Side-chain replacements in a nanobody against the toxin RelE

The starting design is a 123-residue nanobody modelled against the strands and neighbouring loops of the addiction module toxin RelE from the Patescibacteria group.

Target sequence: MQVIITPRVLKQYNRLPKTEQVKIKKKLLMLEQYPQEGKKLSGEYSELHSLKAWPYRIIYFIDNRQRKVYIVTISHRQGVYK

Starting nanobody: EVQLLESGGGEVQPGGSLRLSCAASGFTSDAFSQSWYRQAPGKQREWVSVILPLNIIKYAESVKGRFTISRDNAKNTLYLQMSSLRAEDTAVYYCVRRDFDDTSDDDGFLSYWGQGTLVTVKP

Co-folded model of the target and the binder:
Amino acid sequence: MQVIITPRVLKQYNRLPKTEQVKIKKKLLMLEQYPQEGKKLSGEYSELHSLKAWPYRIIYFIDNRQRKVYIVTISHRQGVYK
Amino acid sequence: EVQLLESGGGEVQPGGSLRLSCAASGFTSDAFSQSWYRQAPGKQREWVSVILPLNIIKYAESVKGRFTISRDNAKNTLYLQMSSLRAEDTAVYYCVRRDFDDTSDDDGFLSYWGQGTLVTVKP
């Protein structure tokens, strides 16, 4: 599947330290082949998935019809969904 | 300063329709998510519907096919079109907005709740 990132997510990525960028990029490449690897969120967010990249998580949506994975946000675990 | 104000509640007969509105003011950025919740007398608050990023829309099973969430970003207004109303839909309905927390290096969220609007479906 093609992974799609928005200008907002690209900005988040570019602010990360280089070592974290390498880790995040590896996870994004893995989602192209294994989009179901992340954990499905619960409740009102159940259309979204969360992939671990400690201390961050990648929140994404799978569009099976278009065969695309949309990256919603790269977020630090301490601040996600209070 | 920032405010969510629900309107459009009232009394309706079973099978009737109502449209709820939630006007947002004072916000300077786009919402991460916009939701409706409801709380029936004596019950816990429950989720009804959400618009997530990329216009991904979800509904609670109990309202699928009867309720439609929508928004008008130019007016900063969230809507809930309710149809085929039943007695069990009687509740105070709240709109909820979640934003990214731009004041922190964390990618946390801020949650804002309206005061609610009462919907009563007569027996």

Numbering runs sequentially along each chain, with no antibody scheme. The nanobody's Ser35, Tyr37, Trp47, Val50 and Arg98 gather around target Glu44. Its CDR2 loop lays Leu52, Pro53, Leu54 and Ile56 across a largely hydrophobic patch that includes target Leu48, Phe61, Tyr70 and Val72. In CDR3, Phe100 rests against target Arg8 and Thr73, while Phe109 meets the target's tail from Gly79 to Tyr81. All structures and effects described here come from computation, not from experiment.

1. Asp102Leu is predicted to be deleterious. In the starting design, this CDR3 aspartate only grazes target Arg8. With leucine, the nanobody cannot be placed reliably, so there are no new contacts to explain the result. The start remains the working design, the one on which the next replacement is made.

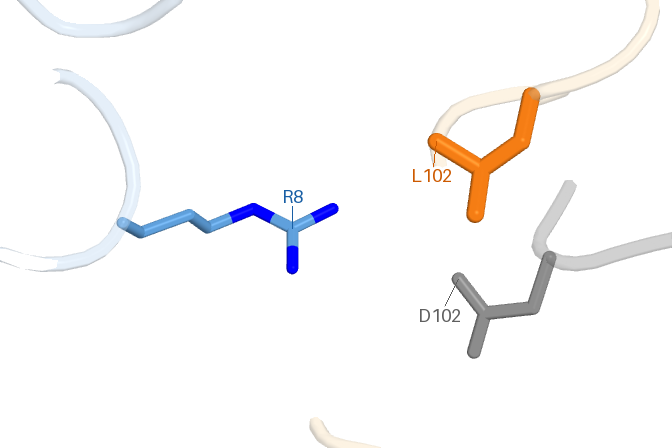
Asp102Leu near target Arg8, with the variant overlaid on the earlier pose, the old side chain in gray, the new one in orange and the target in blue. Throughout, dashed lines are the polar contacts of just the one model drawn; the description keeps to bonds found in a majority of the models.

2. Phe100Leu, in CDR3, is predicted to be strongly beneficial. The ring's packing against target Arg8 and Thr73 gives way to a hydrogen bond from the leucine's backbone to target Ser75, and the nanobody shifts. Its Asp30 now meets target Arg8, Ala31 meets target Thr73, and Ser33 hydrogen-bonds to target Tyr45, although Lys58 loses its salt bridge to target Glu47. The smaller side chain may let CDR1 and CDR3 settle closer to the surface. This becomes the working design.

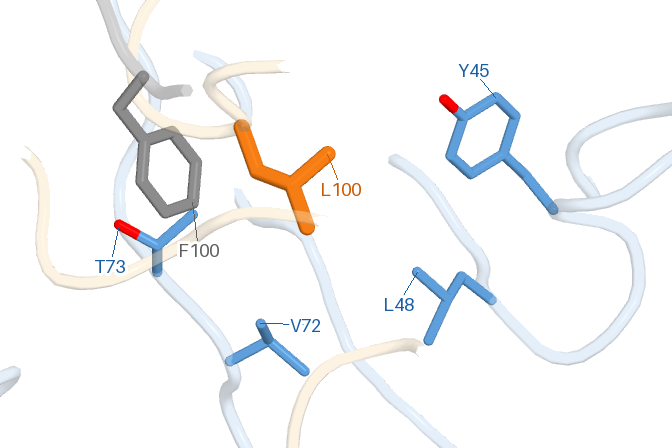
Phe100Leu with target Tyr45, Leu48, Val72 and Thr73, the old binder overlaid on the new pose.

3. For Val50Trp, in CDR2, the prediction is strongly deleterious. Valine sits against target Glu44, whereas tryptophan hydrogen-bonds to that residue's backbone. Salt bridges form elsewhere, but the nanobody's Ser35 loses its bond to the same glutamate and Leu52 leaves target Tyr45. The large indole probably crowds a site that valine already fills.

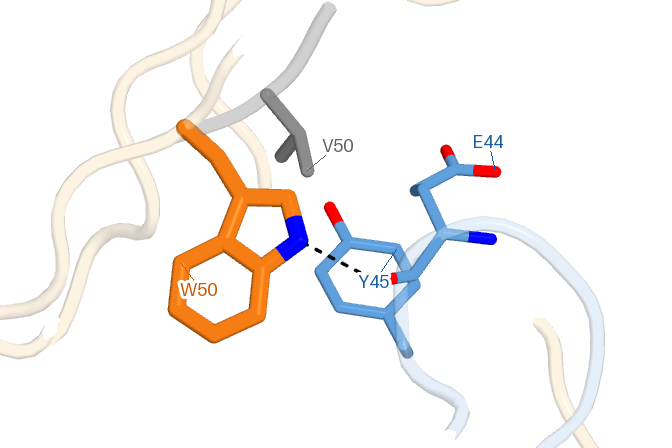
Val50Trp beside target Glu44 and Tyr45.

4. Arg98Trp is also predicted to be strongly deleterious. This CDR3 arginine forms a salt bridge with target Glu44, and it both hydrogen-bonds to and lies against target Tyr45. Tryptophan keeps only the packing. The nanobody's Phe32 picks up hydrophobic contacts, but these apparently cannot make up for removing the glutamate's positive partner.

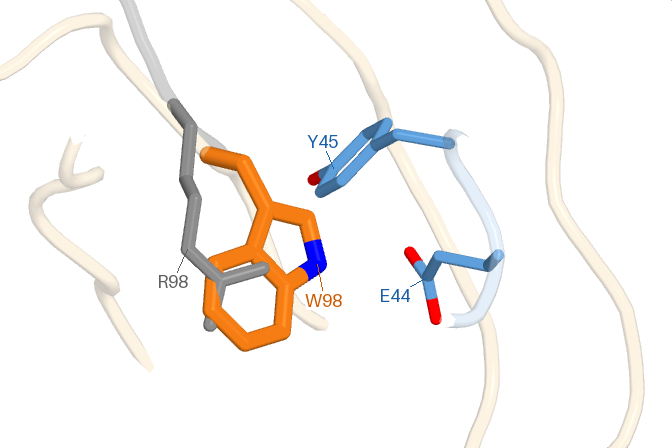
Arg98Trp with target Glu44 and Tyr45.

5. The design carrying Phe109Ile has a deleterious predicted outcome. In the shifted pose, Phe109 of CDR3 lies against target Leu41, Tyr45 and Ile59. Isoleucine reaches only the tyrosine, and the nanobody's Asp101 and Thr103 lose their backbone pairing with target His76. The broad ring may therefore help hold the rest of the loop in place.

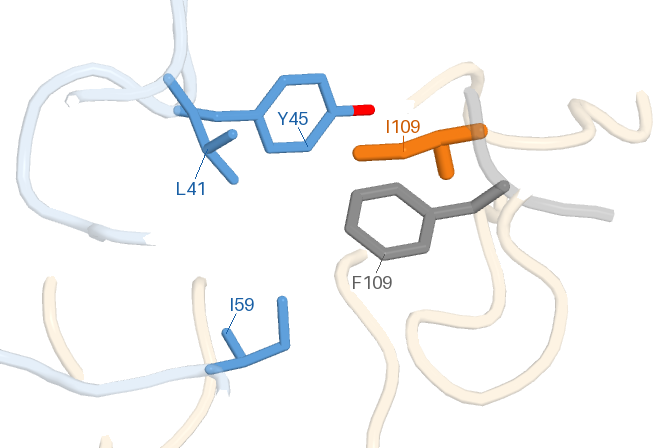
Phe109Ile among target Leu41, Tyr45 and Ile59.

6. Ser33Ala, in CDR1, is predicted to be neutral. Removing the hydroxyl removes a hydrogen bond to target Tyr45, which alanine only brushes. That bond seems to add little here, perhaps because a hydroxyl must give up water to form it. The working design keeps serine.

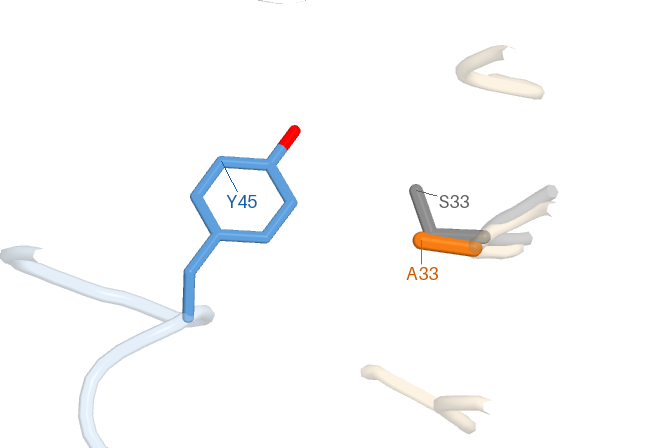
Ser33Ala next to target Tyr45.

7. A deleterious effect is predicted for Ile56Phe. The CDR2 isoleucine touches both Glu47 and Phe61 of the target. Phenylalanine retains only the contact with Phe61, which the nanobody's neighbouring Leu54 then loses. The ring may be taking up room that the aliphatic side chains could share.

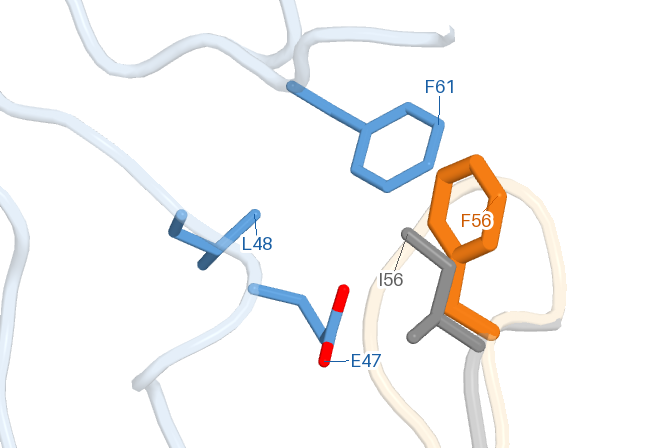
Ile56Phe with target Glu47, Leu48 and Phe61.

8. Leu52Ala, also in CDR2, is predicted to be deleterious. Leucine nestles against target Tyr45 and Leu48, while alanine makes no consistent contact. The nanobody's Ser33 gains packing against the tyrosine, but a methyl group at position 52 probably leaves too much of this hydrophobic patch uncovered.

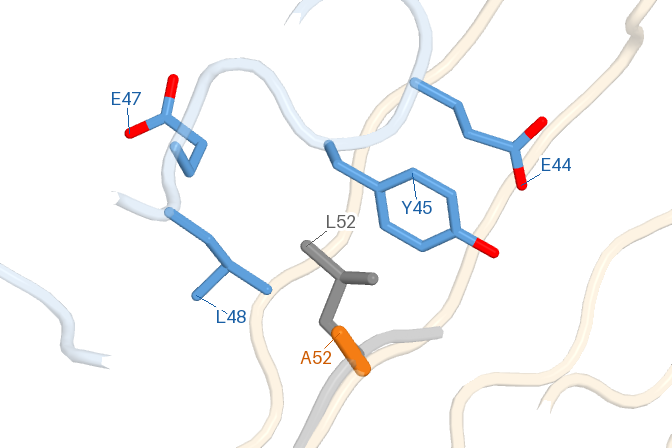
Leu52Ala near target Glu44, Tyr45, Glu47 and Leu48.

9. Phe109Val comes out as deleterious in the prediction. Valine has no lasting hold on target Leu41, Tyr45 or Ile59, all of which the ring reaches. Elsewhere in CDR3, Leu100 loses its bond to target Ser75, and Asp101 its bonds to target Gln12 and His76. As with isoleucine, a smaller side chain here appears to loosen the loop.

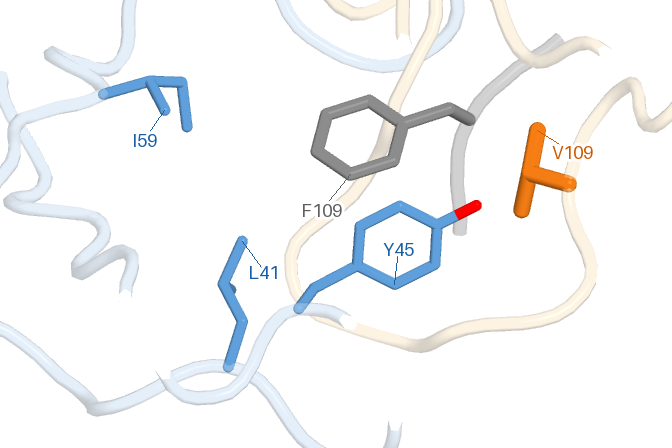
Phe109Val with target Leu41, Tyr45 and Ile59.

10. The replacement Leu52Tyr is predicted to be deleterious. Tyrosine keeps leucine's contacts with target Tyr45 and Leu48, adds target Glu47, and hydrogen-bonds to the target backbone at Glu44 and Tyr45. The nanobody's Leu54, however, comes away from target Phe61. The contacts do not readily explain the outcome, though accommodating a larger, more polar group may cost more than the new bonds return.

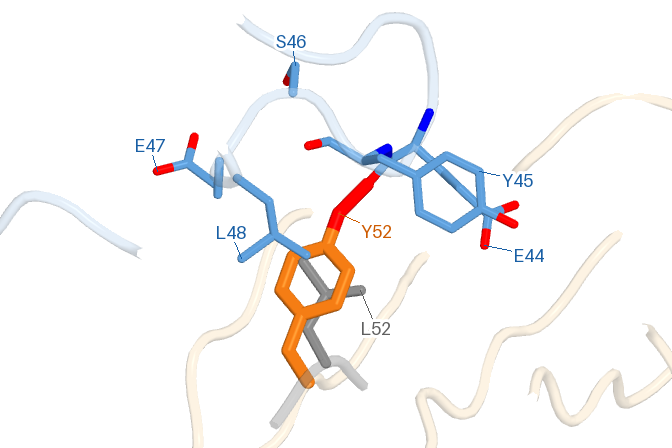
Leu52Tyr alongside target Glu44, Tyr45, Ser46, Glu47 and Leu48.

11. Asp102His is predicted to be beneficial. Aspartate only skims target Ser75 and His76, whereas the histidine's backbone hydrogen-bonds to that serine. Further along CDR3, Thr103 meets target Arg77, and Asp107 gains a salt bridge to it and a backbone bond to target Arg57. Histidine may favor a loop shape that fits this strand, and the leucine result suggests that simply removing the charge is not enough. The replacement joins Leu100 in the working design.

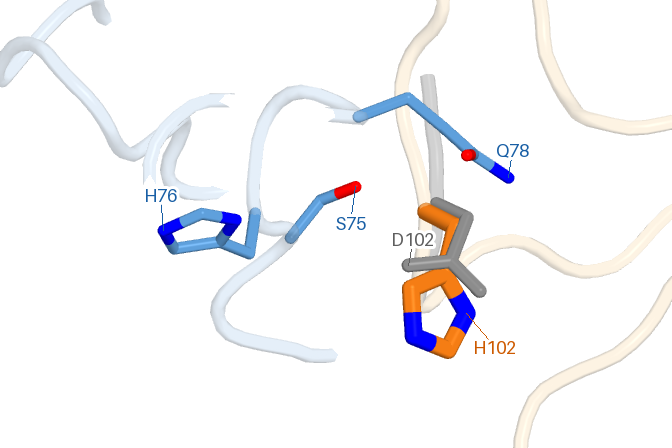
Asp102His with target Ser75, His76 and Gln78.

12. With Phe109Tyr, the predicted effect is strongly deleterious. Phenylalanine now contacts target Leu41, Tyr45, Arg57 and Ile59, and of these tyrosine keeps only Tyr45. Hydrogen bonds from the nanobody's Arg98, Thr103 and Asp107 disappear too. The side chains differ by just a hydroxyl, which suggests a snug site with little tolerance for a polar tip.

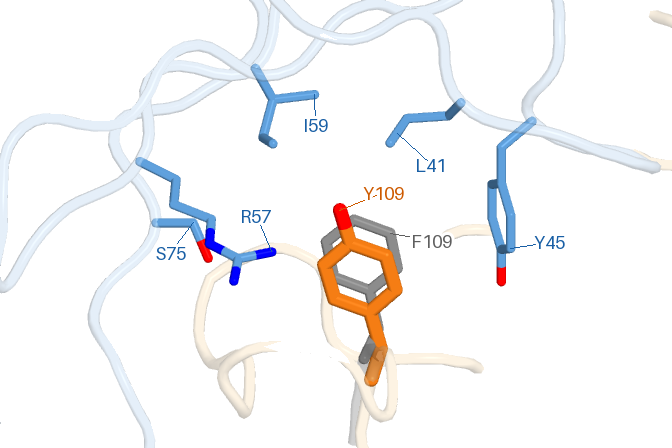
Phe109Tyr among target Leu41, Tyr45, Arg57, Ile59 and Ser75.

13. Ser33Ala, now made alongside His102, is predicted to be beneficial. The hydrogen bond to target Tyr45 goes again, but this time alanine sits against the tyrosine. In CDR3, His102 gains contact with target Gln78 and the Gly108 backbone bonds to target Arg57, while Ala31 of CDR1 leaves target Thr73. The value of this replacement seems to depend on how the rest of the nanobody is seated. Alanine is carried forward in the working design.

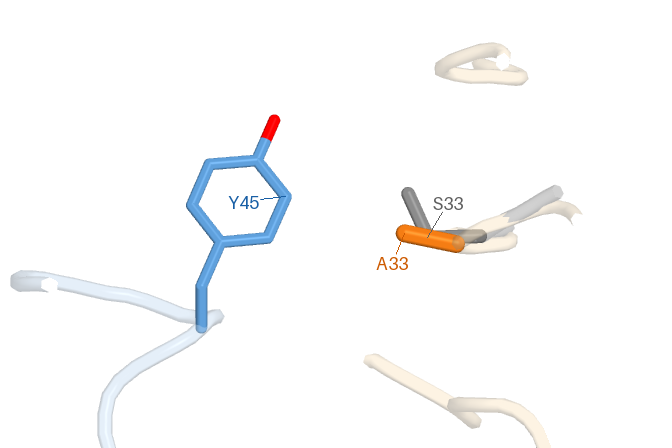
Ser33Ala and target Tyr45.

14. Leu52Glu is predicted to be strongly deleterious. Leucine rests on target Leu48 in the working design, and the glutamate variant yields no dependable pose from which to read contacts. A plausible reason is that a carboxylate is poorly suited to a hydrophobic patch flanked by the target's own Glu44 and Glu47.

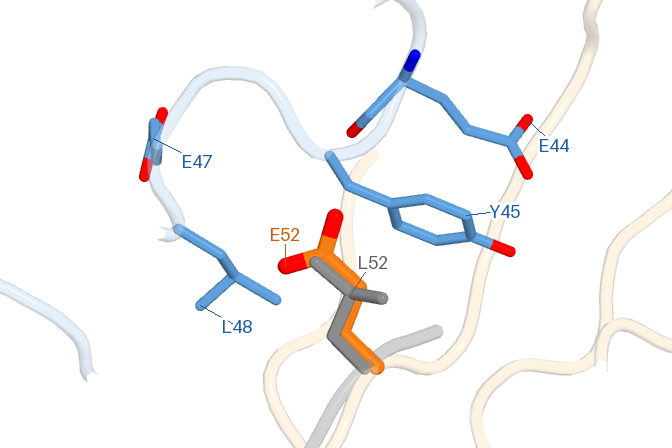
Leu52Glu near target Glu44, Tyr45, Glu47 and Leu48.

15. The prediction for Thr103Asp is strongly deleterious. This CDR3 threonine hydrogen-bonds to target Arg57 and Ser75 and pairs its backbone with target His76 and Gln78. Aspartate gains a salt bridge to Arg57 but gives up the pairing with Gln78, and the nanobody's Asp107 loses its links to target Arg57 and Arg77. The added charge may disrupt a network that already engages these arginines well.

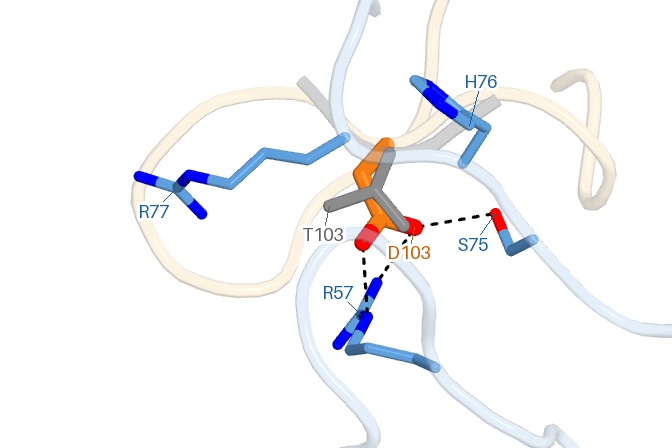
Thr103Asp with target Arg57, Ser75, His76 and Arg77.

16. Leu100Trp is predicted to be strongly deleterious. The backbone bond to target Ser75 is lost, and tryptophan lies against target Leu41, Arg57 and Ile59, the surface that the nanobody's Phe109 uses in the working design. The pose moves, parting Asp30 from target Arg8 and Leu54 from target Phe61. Together with the original phenylalanine, this suggests that aromatic bulk at position 100 prevents the preferred seating.

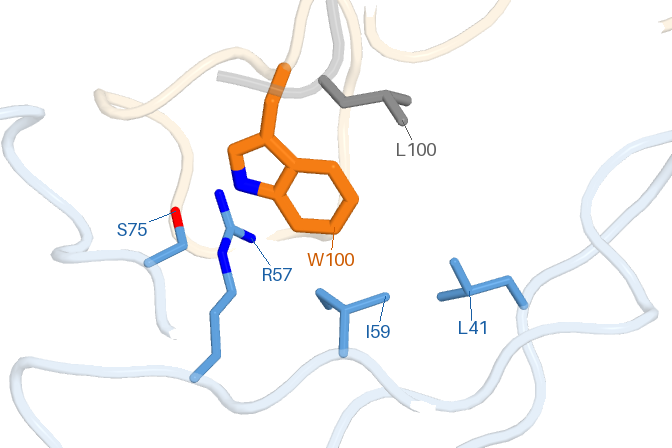
Leu100Trp with target Leu41, Arg57, Ile59 and Ser75, the old binder overlaid on the new pose.

The best of the series is design 13, which combines Ser33Ala, Phe100Leu and Asp102His. Together these are predicted to be strongly beneficial relative to the start, and the interface is modelled with confidence.

Final nanobody: EVQLLESGGGEVQPGGSLRLSCAASGFTSDAFAQSWYRQAPGKQREWVSVILPLNIIKYAESVKGRFTISRDNAKNTLYLQMSSLRAEDTAVYYCVRRDLDHTSDDDGFLSYWGQGTLVTVKP

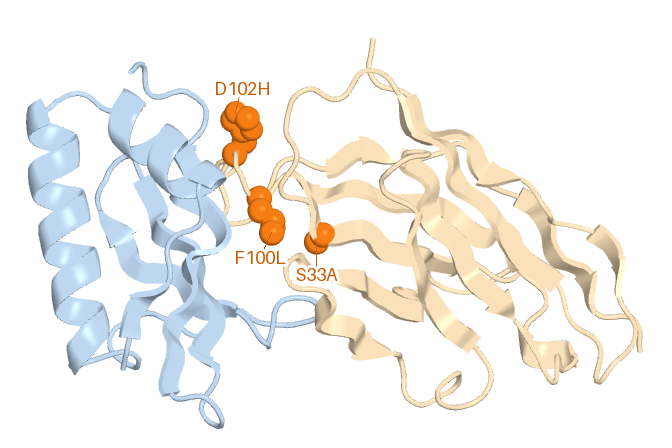
The whole final complex, with the target in pale blue, the nanobody in pale orange and the side chains that differ from the start as orange spheres.

The predictions favor a binder that surrounds target Glu44 with polar partners: arginine at 98, supported by Ser35 and Tyr37, with a compact valine at 50. Next to these, the target's Leu48 and Phe61 are best served by medium aliphatic side chains, leucine at 52 and isoleucine at 56. The surface formed by target Leu41, Tyr45 and Ile59 prefers phenylalanine at binder position 109 to every alternative tried.

Along target Ser75 to Gln78, the predictions favor a CDR3 that can make backbone hydrogen bonds, with leucine at 100, histidine at 102 and threonine at 103. The binder's Asp30 and Asp101 pair with target Arg8, and its Asp107 with target Arg77. With that loop in place, alanine is preferred at 33.

The binder choices to avoid are tryptophan at 50 or 98, aromatic rings at 56 or 100, a tiny, aromatic or acidic residue at 52, leucine at 102, aspartate at 103, and a smaller or hydroxyl-bearing side chain at 109. In these models, a new hydrogen bond or salt bridge is no guarantee of improvement when it unsettles the contacts around it.